# Nanobody variants against a polyketide cyclase

The target is a polyketide cyclase from Lysinibacillus.

Target sequence: MSGKLPDIVKTITLNAPIEKVWDTVATAEKIASWFMPNDFQPIEGHEFTIQSPFGPSPCKVERVDAPHFLRFAWDEDGWFVTFELKEVGEQTEFTLTHGGWKEASHIIPKANAATEAIRTKMDGGWTMIIHHKLKEIAEA

Starting nanobody, numbered sequentially along the chain: QLQLVESGGGLVQAGGSMRLSCAASRNTHTDAVGWHRQAPGKQRELVAKIDSGGTDYADSVKGRFTISRDNTKNTVYLQMNSLKVEDTAVYYCAAYYLIAQQWYWGQGTQVTVSS

Predicted starting complex, target first:
């Protein structure tokens, strides 16, 4: 059986208290500064849009457990994203998961490209976003 | 889907000035925006960019070219002063998406500097 591609998982320890990291990842204006323009609200069932280069991406908040956990569905190809926050002393361990990937050869309609190609680019892109843009904003 | 449309190119005499504009077809986040150019027989090279760290210029254009951005219009500009024949090239507007680690390119606009 051709398997679905595994989740992208990125973990970083941020030199900031959990409430500041939560604000950074669960506030629309802050998310826009490290990710993409959006009208997110941290309310279960809230539907929102991320403005991507391929057009608006419909999203839905599936679970919120502030200040520790956020999950939302992203776009129309089955993707989800989770943010997990854990206090580690005076720091915060932040873990991002981007899952819902289909098999490697599946063509993502909006991107008109194979899932493996898009996932590979986004795996590297998430690393750069988390270790540079998110870190800078969360620790400022 | 993202389209970048350059305008403002054309023919100009050496020592002259020209302003290029680049309009984005959609209001979207970009992690960097800039201008690249490709002269005949040469590789495409970065001319100027704006990112979170500020502006950056190729050494060959420092002091003569200025990049700017109007976020309310989703437009990036390149002001080119004291133009030289060596500045003759196709100029491409480019936007970088960090999440995809990918540049998105315009179709280019020709700038020709005559002596």
């Amino acid at each position: 059986m051709s398997g679905k591609l595994p989740d992208i998982v990125k973990t970083i320890t941020l030199n900031a208290p959990i409430e500041k990291v939560w604000d950074t990842v669960a506030t629309a204006e802050k998310i826009a500064s490290w990710f993409m323009p959006n009208d997110f609200q941290p309310i279960e069932g809230h539907e929102f849009t991320i403005q991507s280069p391929f057009g608006p991406s419909p999203c839905k908040v599936e679970r919120v457990d502030a200040p520790h956990f956020l999950r939302f569905a992203w776009d129309e190809d089955g993707w989800f994203v989770t943010f997990e926050l854990k206090e580690v002393g005076e720091q915060t361990e932040f873990t991002l998961t981007h899952g819902g990937w289909k098999e490697a050869s599946h063509i993502i309609p909006k991107a008109n490209a194979a899932t493996e190609a898009i996932r590979t680019k986004m795996d590297g892109g998430w690393t750069m976003i988390i270790h540079h843009k998110l870190k800078e904003i969360a620790e400022a | 889907q993202l389209q970048l449309v350059e305008s403002g190119g054309g023919l100009v005499q050496a020592g002259g000035s020209m302003r290029l504009s680049c309009a984005a077809s959609r209001n979207t986040h970009t992690d960097a925006v800039g201008w690249h150019r490709q002269a005949p027989g040469k590789q495409r090279e970065l001319v100027a960019k704006i990112d979170s760290g500020g502006t950056d210029y190729a050494d060959s254009v420092k002091g003569r070219f200025t990049i700017s951005r109007d976020n309310t219009k989703n437009t990036v500009y390149l002001q080119m002063n004291s133009l030289k024949v060596e500045d003759t090239a196709v100029y491409y507007c480019a936007a970088y998406y960090l999440i995809a680690q990918q540049w998105y390119w315009g179709q280019g606009t020709q700038v020709t500097v005559s002596s």

Every structure and binding outcome described here is computed rather than measured.

## 1. D31T and Q101W

In the starting binder, D31 in CDR1 forms a salt bridge with target K133. Q101 in CDR3 hydrogen-bonds to the backbone of target K121 and lies against G124 and G125 in the same helical stretch.

Predicted affinity falls sharply, so the start remains the incumbent. The variant cannot be placed reliably on the target. Losing the charge pair or crowding the helix with tryptophan could each be responsible.

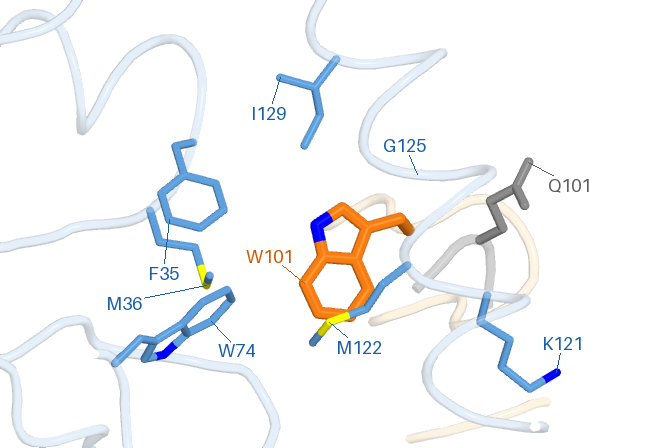
Q101W is shown with the old side chain in gray, the new one in orange, and target residues including K121, M122 and G125 in blue. Only one of the repeated predictions is pictured each time, with dashes for its possible hydrogen bonds; the description keeps to bonds found in a majority of the models.

## 2. Y97F and A100Y

Both edits sit in CDR3, where Y97 rests on target P53 and A100 only grazes target K121.

The pair is predicted to boost binding greatly and becomes the incumbent. F97 touches target M36 as well as P53, and Y100 reaches target P53, F54 and M122, while binder R26 leaves target G55. The new ring at 100 probably covers a hydrophobic patch that alanine leaves open, though this variant does not separate the edits.

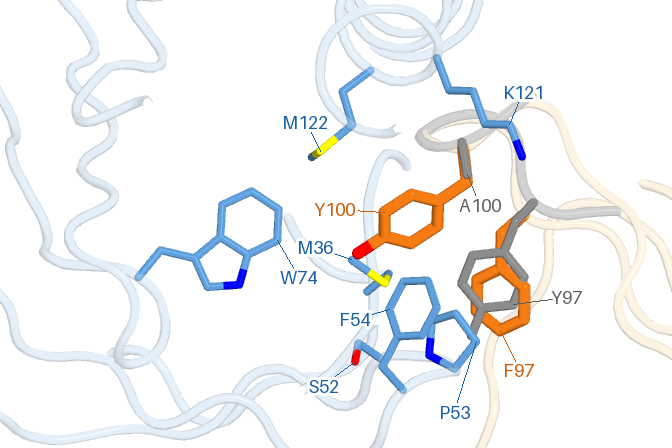
A100Y and Y97F are shown with target M36, P53, F54 and M122.

## 3. H29F and I99N

In the incumbent, H29 in CDR1 leans on target P37. I99 in CDR3 nestles among target F35, M36, M122, G125, W126 and I129.

The result is a large predicted loss, and neither edit is kept. No dependable bound arrangement emerges. Burying a polar amide in that hydrophobic pocket is a likely cost, but H29F may contribute.

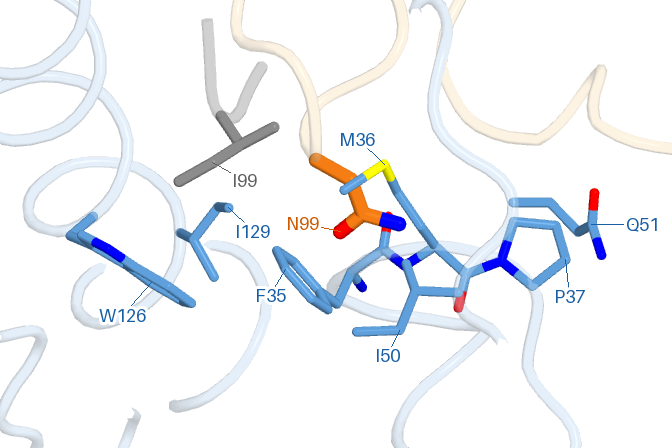
I99N, overlaid on the incumbent's pose, is shown with target F35, M36, W126 and I129.

## 4. L98T and Y100V

L98 in CDR3 lies across target M128, I129 and K133, while Y100 covers target P53, F54 and M122.

Predicted affinity is essentially unchanged, and the incumbent stays. T98 retains only target I129, and V100 keeps target F54 and M122. Binder L2 loses its backbone hydrogen bond to target P53, while binder R26 gains a bond to the backbone of target S52. Such shifts may offset the reduced packing.

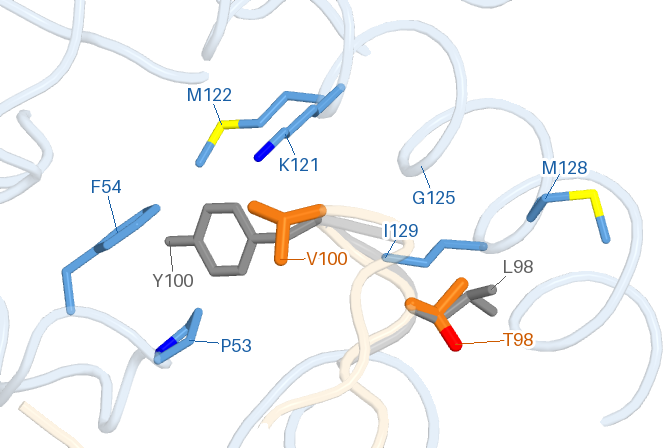
Y100V and L98T appear beside target F54, M122, M128 and I129.

## 5. H29S and Y100W

Binder H29 contacts target P37, and binder Y100 sits on target P53, F54 and M122.

These edits are computed to be about neutral and are not carried forward. S29 still meets P37, and binder T28 gains a hydrogen bond to the backbone of target Q51. W100 adds target M36 as binder I99 loses it, so the larger ring may merely redistribute packing.

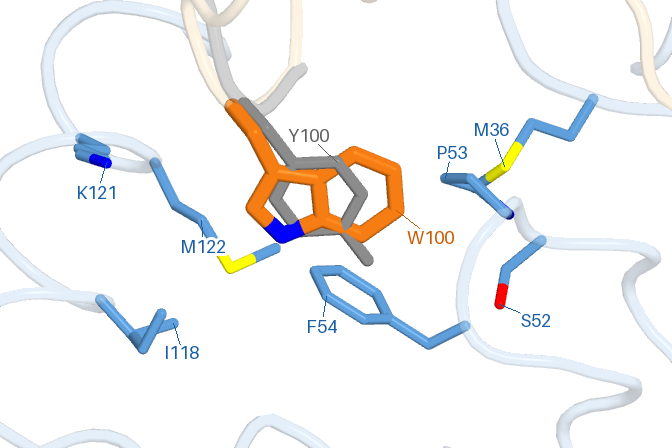
Y100W is drawn with target M36, P53, F54 and M122.

## 6. L98I and Y100F

These edits reshape L98, which touches target M128, I129 and K133, and remove the hydroxyl from Y100, on target P53, F54 and M122.

Predicted affinity holds level, leaving the incumbent in place. Both residues keep their partners, with I98 adding target G125 and F100 adding target M36. The hydroxyl at 100 appears dispensable, as suits a nonpolar patch.

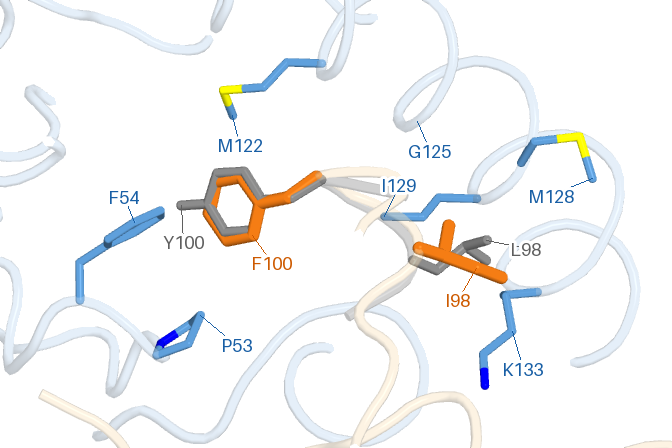
Y100F and L98I are shown near target P53, F54, M128 and I129.

## 7. F97W and Q101P

Binder F97 rests against target M36 and P53. Binder Q101 bonds to the target K121 backbone and covers target G124 and G125.

This variant is computed to be strongly unfavorable and is dropped. W97 keeps only P53, and P101 touches K121 without the hydrogen bond or glycine contacts. Proline has no donor to replace glutamine's amide, and tryptophan may be too bulky at 97.

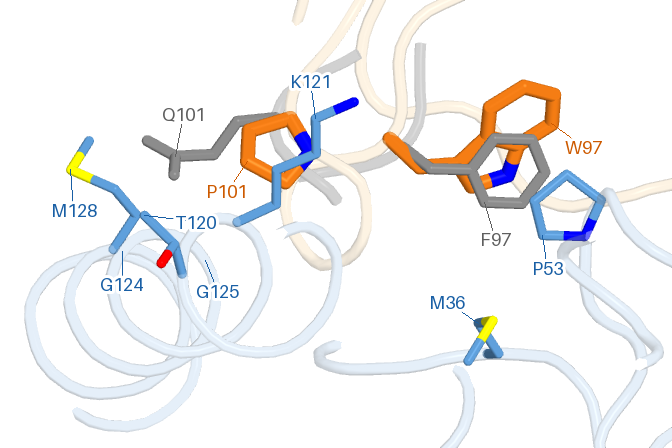
Q101P and F97W appear with target M36, P53, K121 and G124.

## 8. H29G

This edit removes the CDR1 side chain that leans on target P37.

Predicted affinity rises, and the variant becomes the incumbent. G29 only brushes P37, but neighboring binder T30 now hydrogen-bonds to the backbone of target S33 and, through both backbone and side chain, to target K133. Glycine may let the loop settle into a shape that histidine hinders.

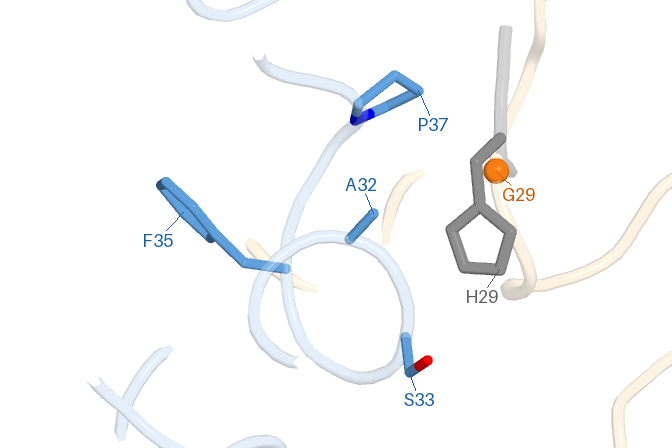
H29G is shown beside target A32, S33, F35 and P37.

## 9. N27L and I99F

N27 in CDR1 touches target P37, and binder I99 fills the pocket around target F35, M122 and W126.

There is no appreciable predicted gain or loss, so the incumbent stands. L27 has no lasting contact, whereas F99 keeps the pocket contacts and reaches target W74. The binder's Y100 backbone gains a hydrogen bond to target K121, but its T30 bonds disappear. The pocket seems to have room for a ring, although opposing effects could be canceling.

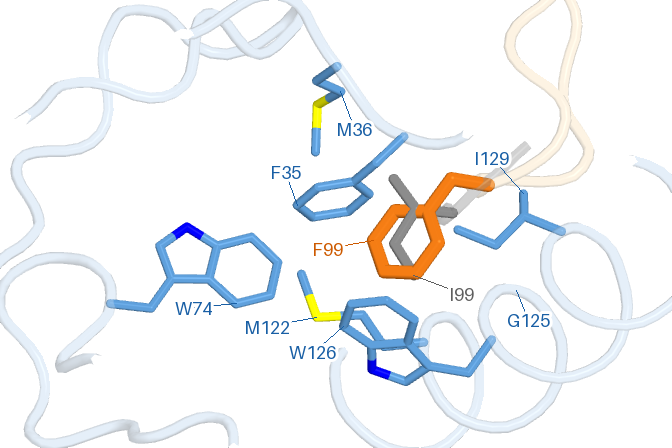
I99F is drawn among target F35, W74, M122 and W126.

## 10. T30A and I99M

Binder T30 hydrogen-bonds to target S33 and K133, while binder I99 occupies the hydrophobic pocket, with target M36 among its partners.

Predicted binding hardly moves, and neither edit is retained. A30 makes no persistent contact, and M99 keeps all the pocket partners except M36. Methionine appears to be a workable substitute, and the T30 bonds may add little.

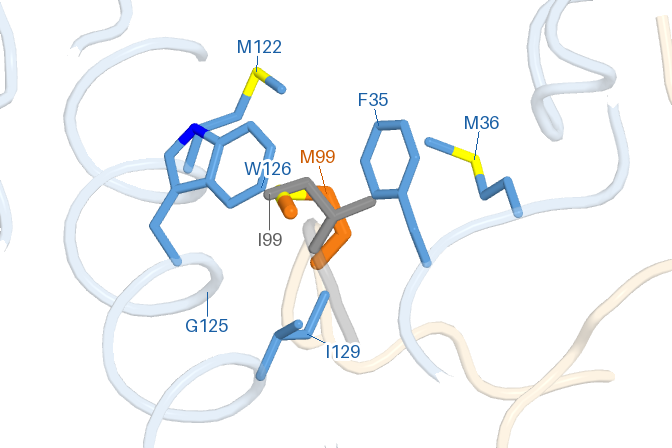
I99M is shown with target F35, M36, M122 and W126.

## 11. Y100V and Y104F

The CDR3 tyrosines Y100 and Y104 both touch target P53 and F54, and Y100 also reaches target M122.

Predicted affinity is about that of the incumbent, which stays. V100 holds only M122, while F104 preserves the P53 and F54 contacts. The ring at 104 seems to matter more than its hydroxyl, and valine again appears to offer enough nonpolar surface at 100.

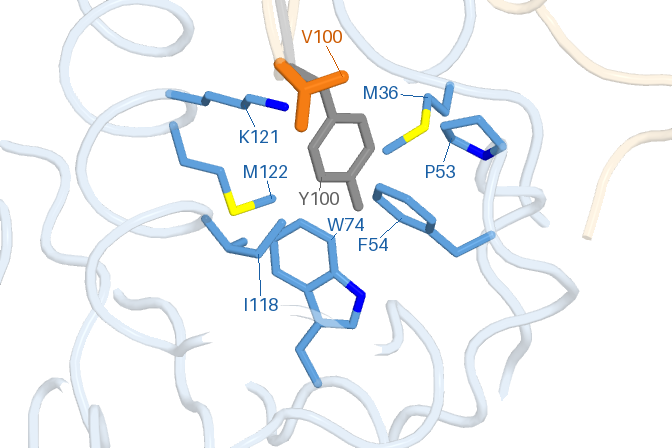
Y100V appears beside target P53, F54 and M122.

## 12. F97L and Q101Y

Binder F97 contacts target M36 and P53, and binder Q101 lies along target K121, G124 and G125.

The pair is predicted to diminish binding severely and is set aside. Its placement is too uncertain to assign contacts. Leucine gives up a flat ring against proline, and tyrosine may fit the helix less well than a slender glutamine.

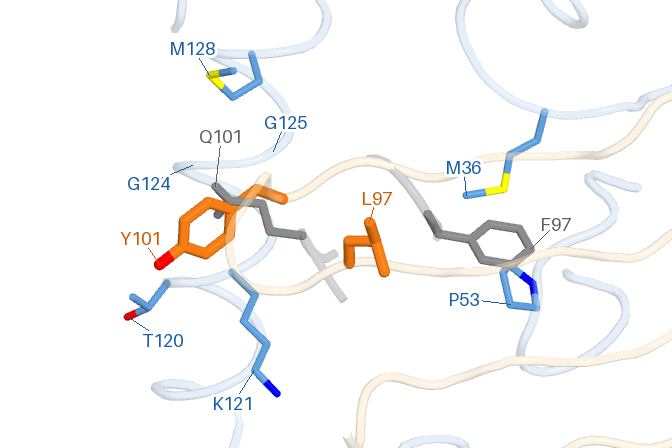
Q101Y and F97L are drawn with target M36, P53, K121 and G125.

## 13. I99L

Binder I99, surrounded by target F35, M36, M122, G125, W126 and I129, is exchanged for its isomer.

Predicted affinity is lower, so isoleucine stays. L99 loses M36, and the hydrogen bonds of binder T30 vanish. Variant 10 tolerates similar losses, so contacts alone do not explain the result. Leucine's branching may simply fit this pocket less comfortably.

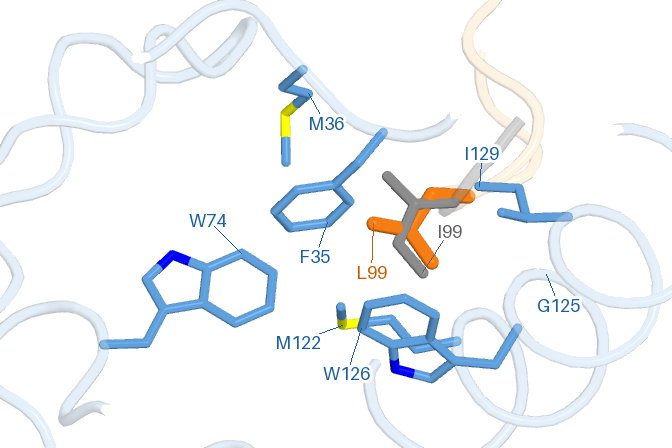
I99L is shown among target F35, M36, W126 and I129.

## 14. N27T and F97Y

Binder N27 touches target P37. Binder F97, against target M36 and P53, returns to the starting tyrosine.

The combination brings a predicted gain and becomes the incumbent. T27 has no stable contact, Y97 keeps the same partners, and binder T30 loses its hydrogen bonds. These contacts do not explain the gain, and neither edit can be credited alone. The result does suggest that A100Y drives the improvement in variant 2.

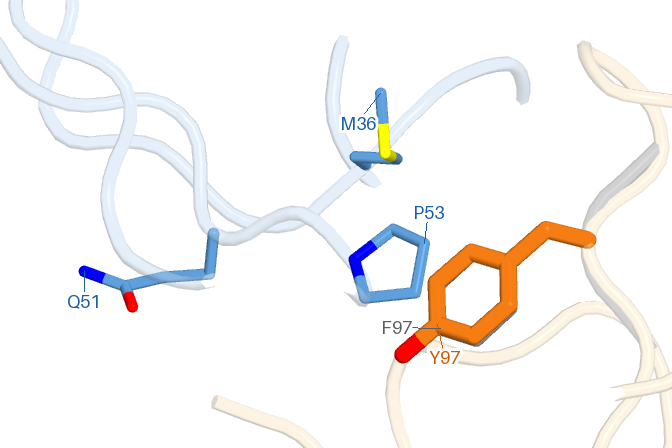
F97Y appears with target M36, Q51 and P53.

## 15. I99M and Y100G

Binder I99 now touches target F35, M36, M122, W126 and I129. Next to it, Y100 spans target P53, F54 and M122.

Predicted affinity falls steeply, and the incumbent holds. M99 still occupies the pocket, but G100 only skims target K121. Because I99M is tolerated in variant 10, uncovering the patch beneath position 100 is the likelier cause, perhaps along with a looser loop.

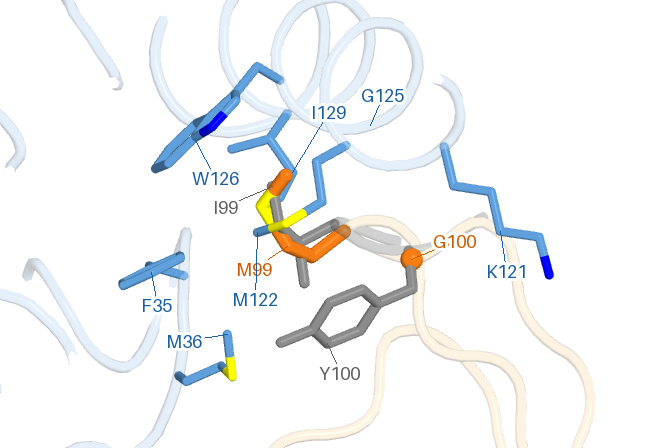
I99M and Y100G are shown with target F35, K121, M122 and W126.

## 16. I99L and Q101G

Binder I99 sits in the hydrophobic pocket, while binder Q101 bonds to the target K121 backbone and rests on target G124 and G125.

Together the edits are computed to be highly unfavorable and are discarded. L99 trades target M36 for G125, and G101 makes no sustained contact. I99L already carries a predicted cost alone, and removing glutamine's hold on the helix probably adds to it.

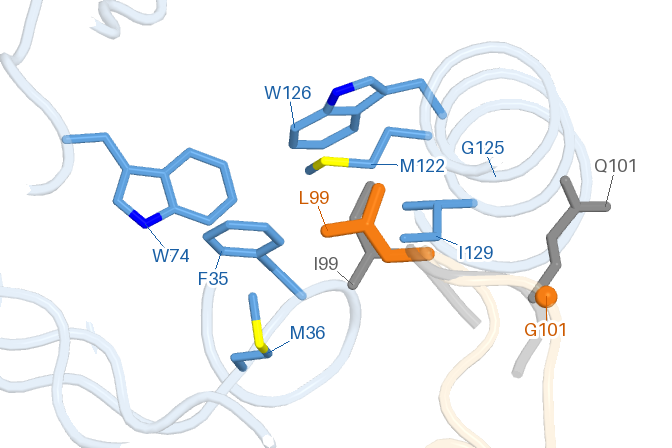
I99L and Q101G are drawn near target M36, M122, G125 and W126.

## 17. R26K and Y97W

R26 in CDR1 makes only glancing contact with target P37 and Q51. Binder Y97 lies against target M36 and P53.

Predicted affinity is much lower, and the incumbent is retained. K26 has no consistent contact. W97 keeps both partners, but framework residue L2 loses its backbone hydrogen bond to target P53. Variant 4 tolerates losing that bond, so it is an incomplete explanation. Tryptophan at 97 also accompanies the loss in variant 7, which makes its bulk a suspect.

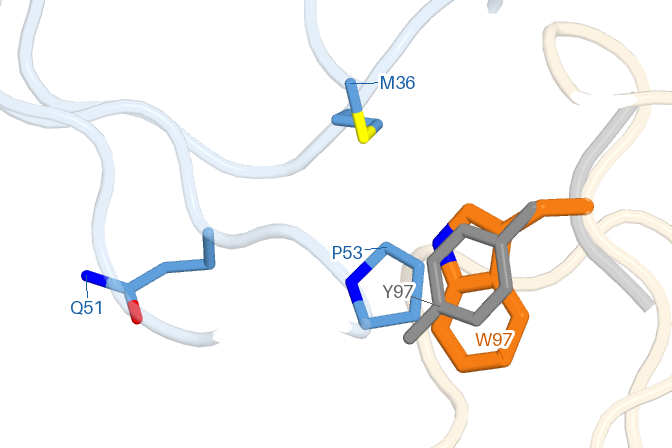
Y97W is shown beside target M36, Q51 and P53.

## The best design and what the target favors

Variant 14 is the best overall, with a confidently modelled interface and far higher predicted affinity than the start. It differs from the start by N27T, H29G and A100Y.

Final sequence: QLQLVESGGGLVQAGGSMRLSCAASRTTGTDAVGWHRQAPGKQRELVAKIDSGGTDYADSVKGRFTISRDNTKNTVYLQMNSLKVEDTAVYYCAAYYLIYQQWYWGQGTQVTVSS

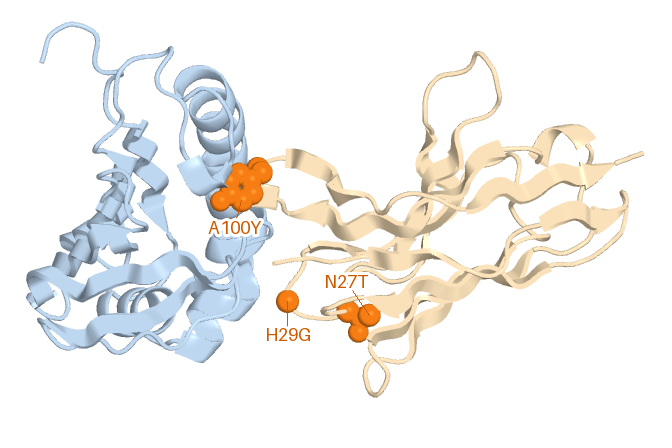
The whole final complex is shown with the target in pale blue, the binder in pale orange, and side chains that differ from the start as orange spheres.

The predictions favor an interface carried by CDR3. Binder position 99 needs a hydrophobic side chain for the pocket around target F35, M122, W126 and I129. Isoleucine suits it, and methionine and phenylalanine are tolerated in paired edits. Position 100 needs nonpolar surface for the patch at target P53, F54 and M122, which an aromatic ring or even valine can supply. Position 97 favors tyrosine or phenylalanine against target M36 and P53. Glutamine is the safest choice at 101, where it bonds to the target helix backbone: every replacement accompanies a large predicted loss, though none is tested alone.

Around this core, binder positions 98 and 104 accept modest changes, and glycine is favored over histidine at 29. The best design also keeps the D31 salt bridge to target K133, the Q102 hydrogen bond to target K121 and the L2 backbone bond to target P53, although their separate contributions are not established.

The predictions argue against leucine at 99 and, on the evidence of paired edits, against asparagine at 99, glycine at 100, and tryptophan or leucine at 97. Extra contacts alone do not reliably raise predicted affinity.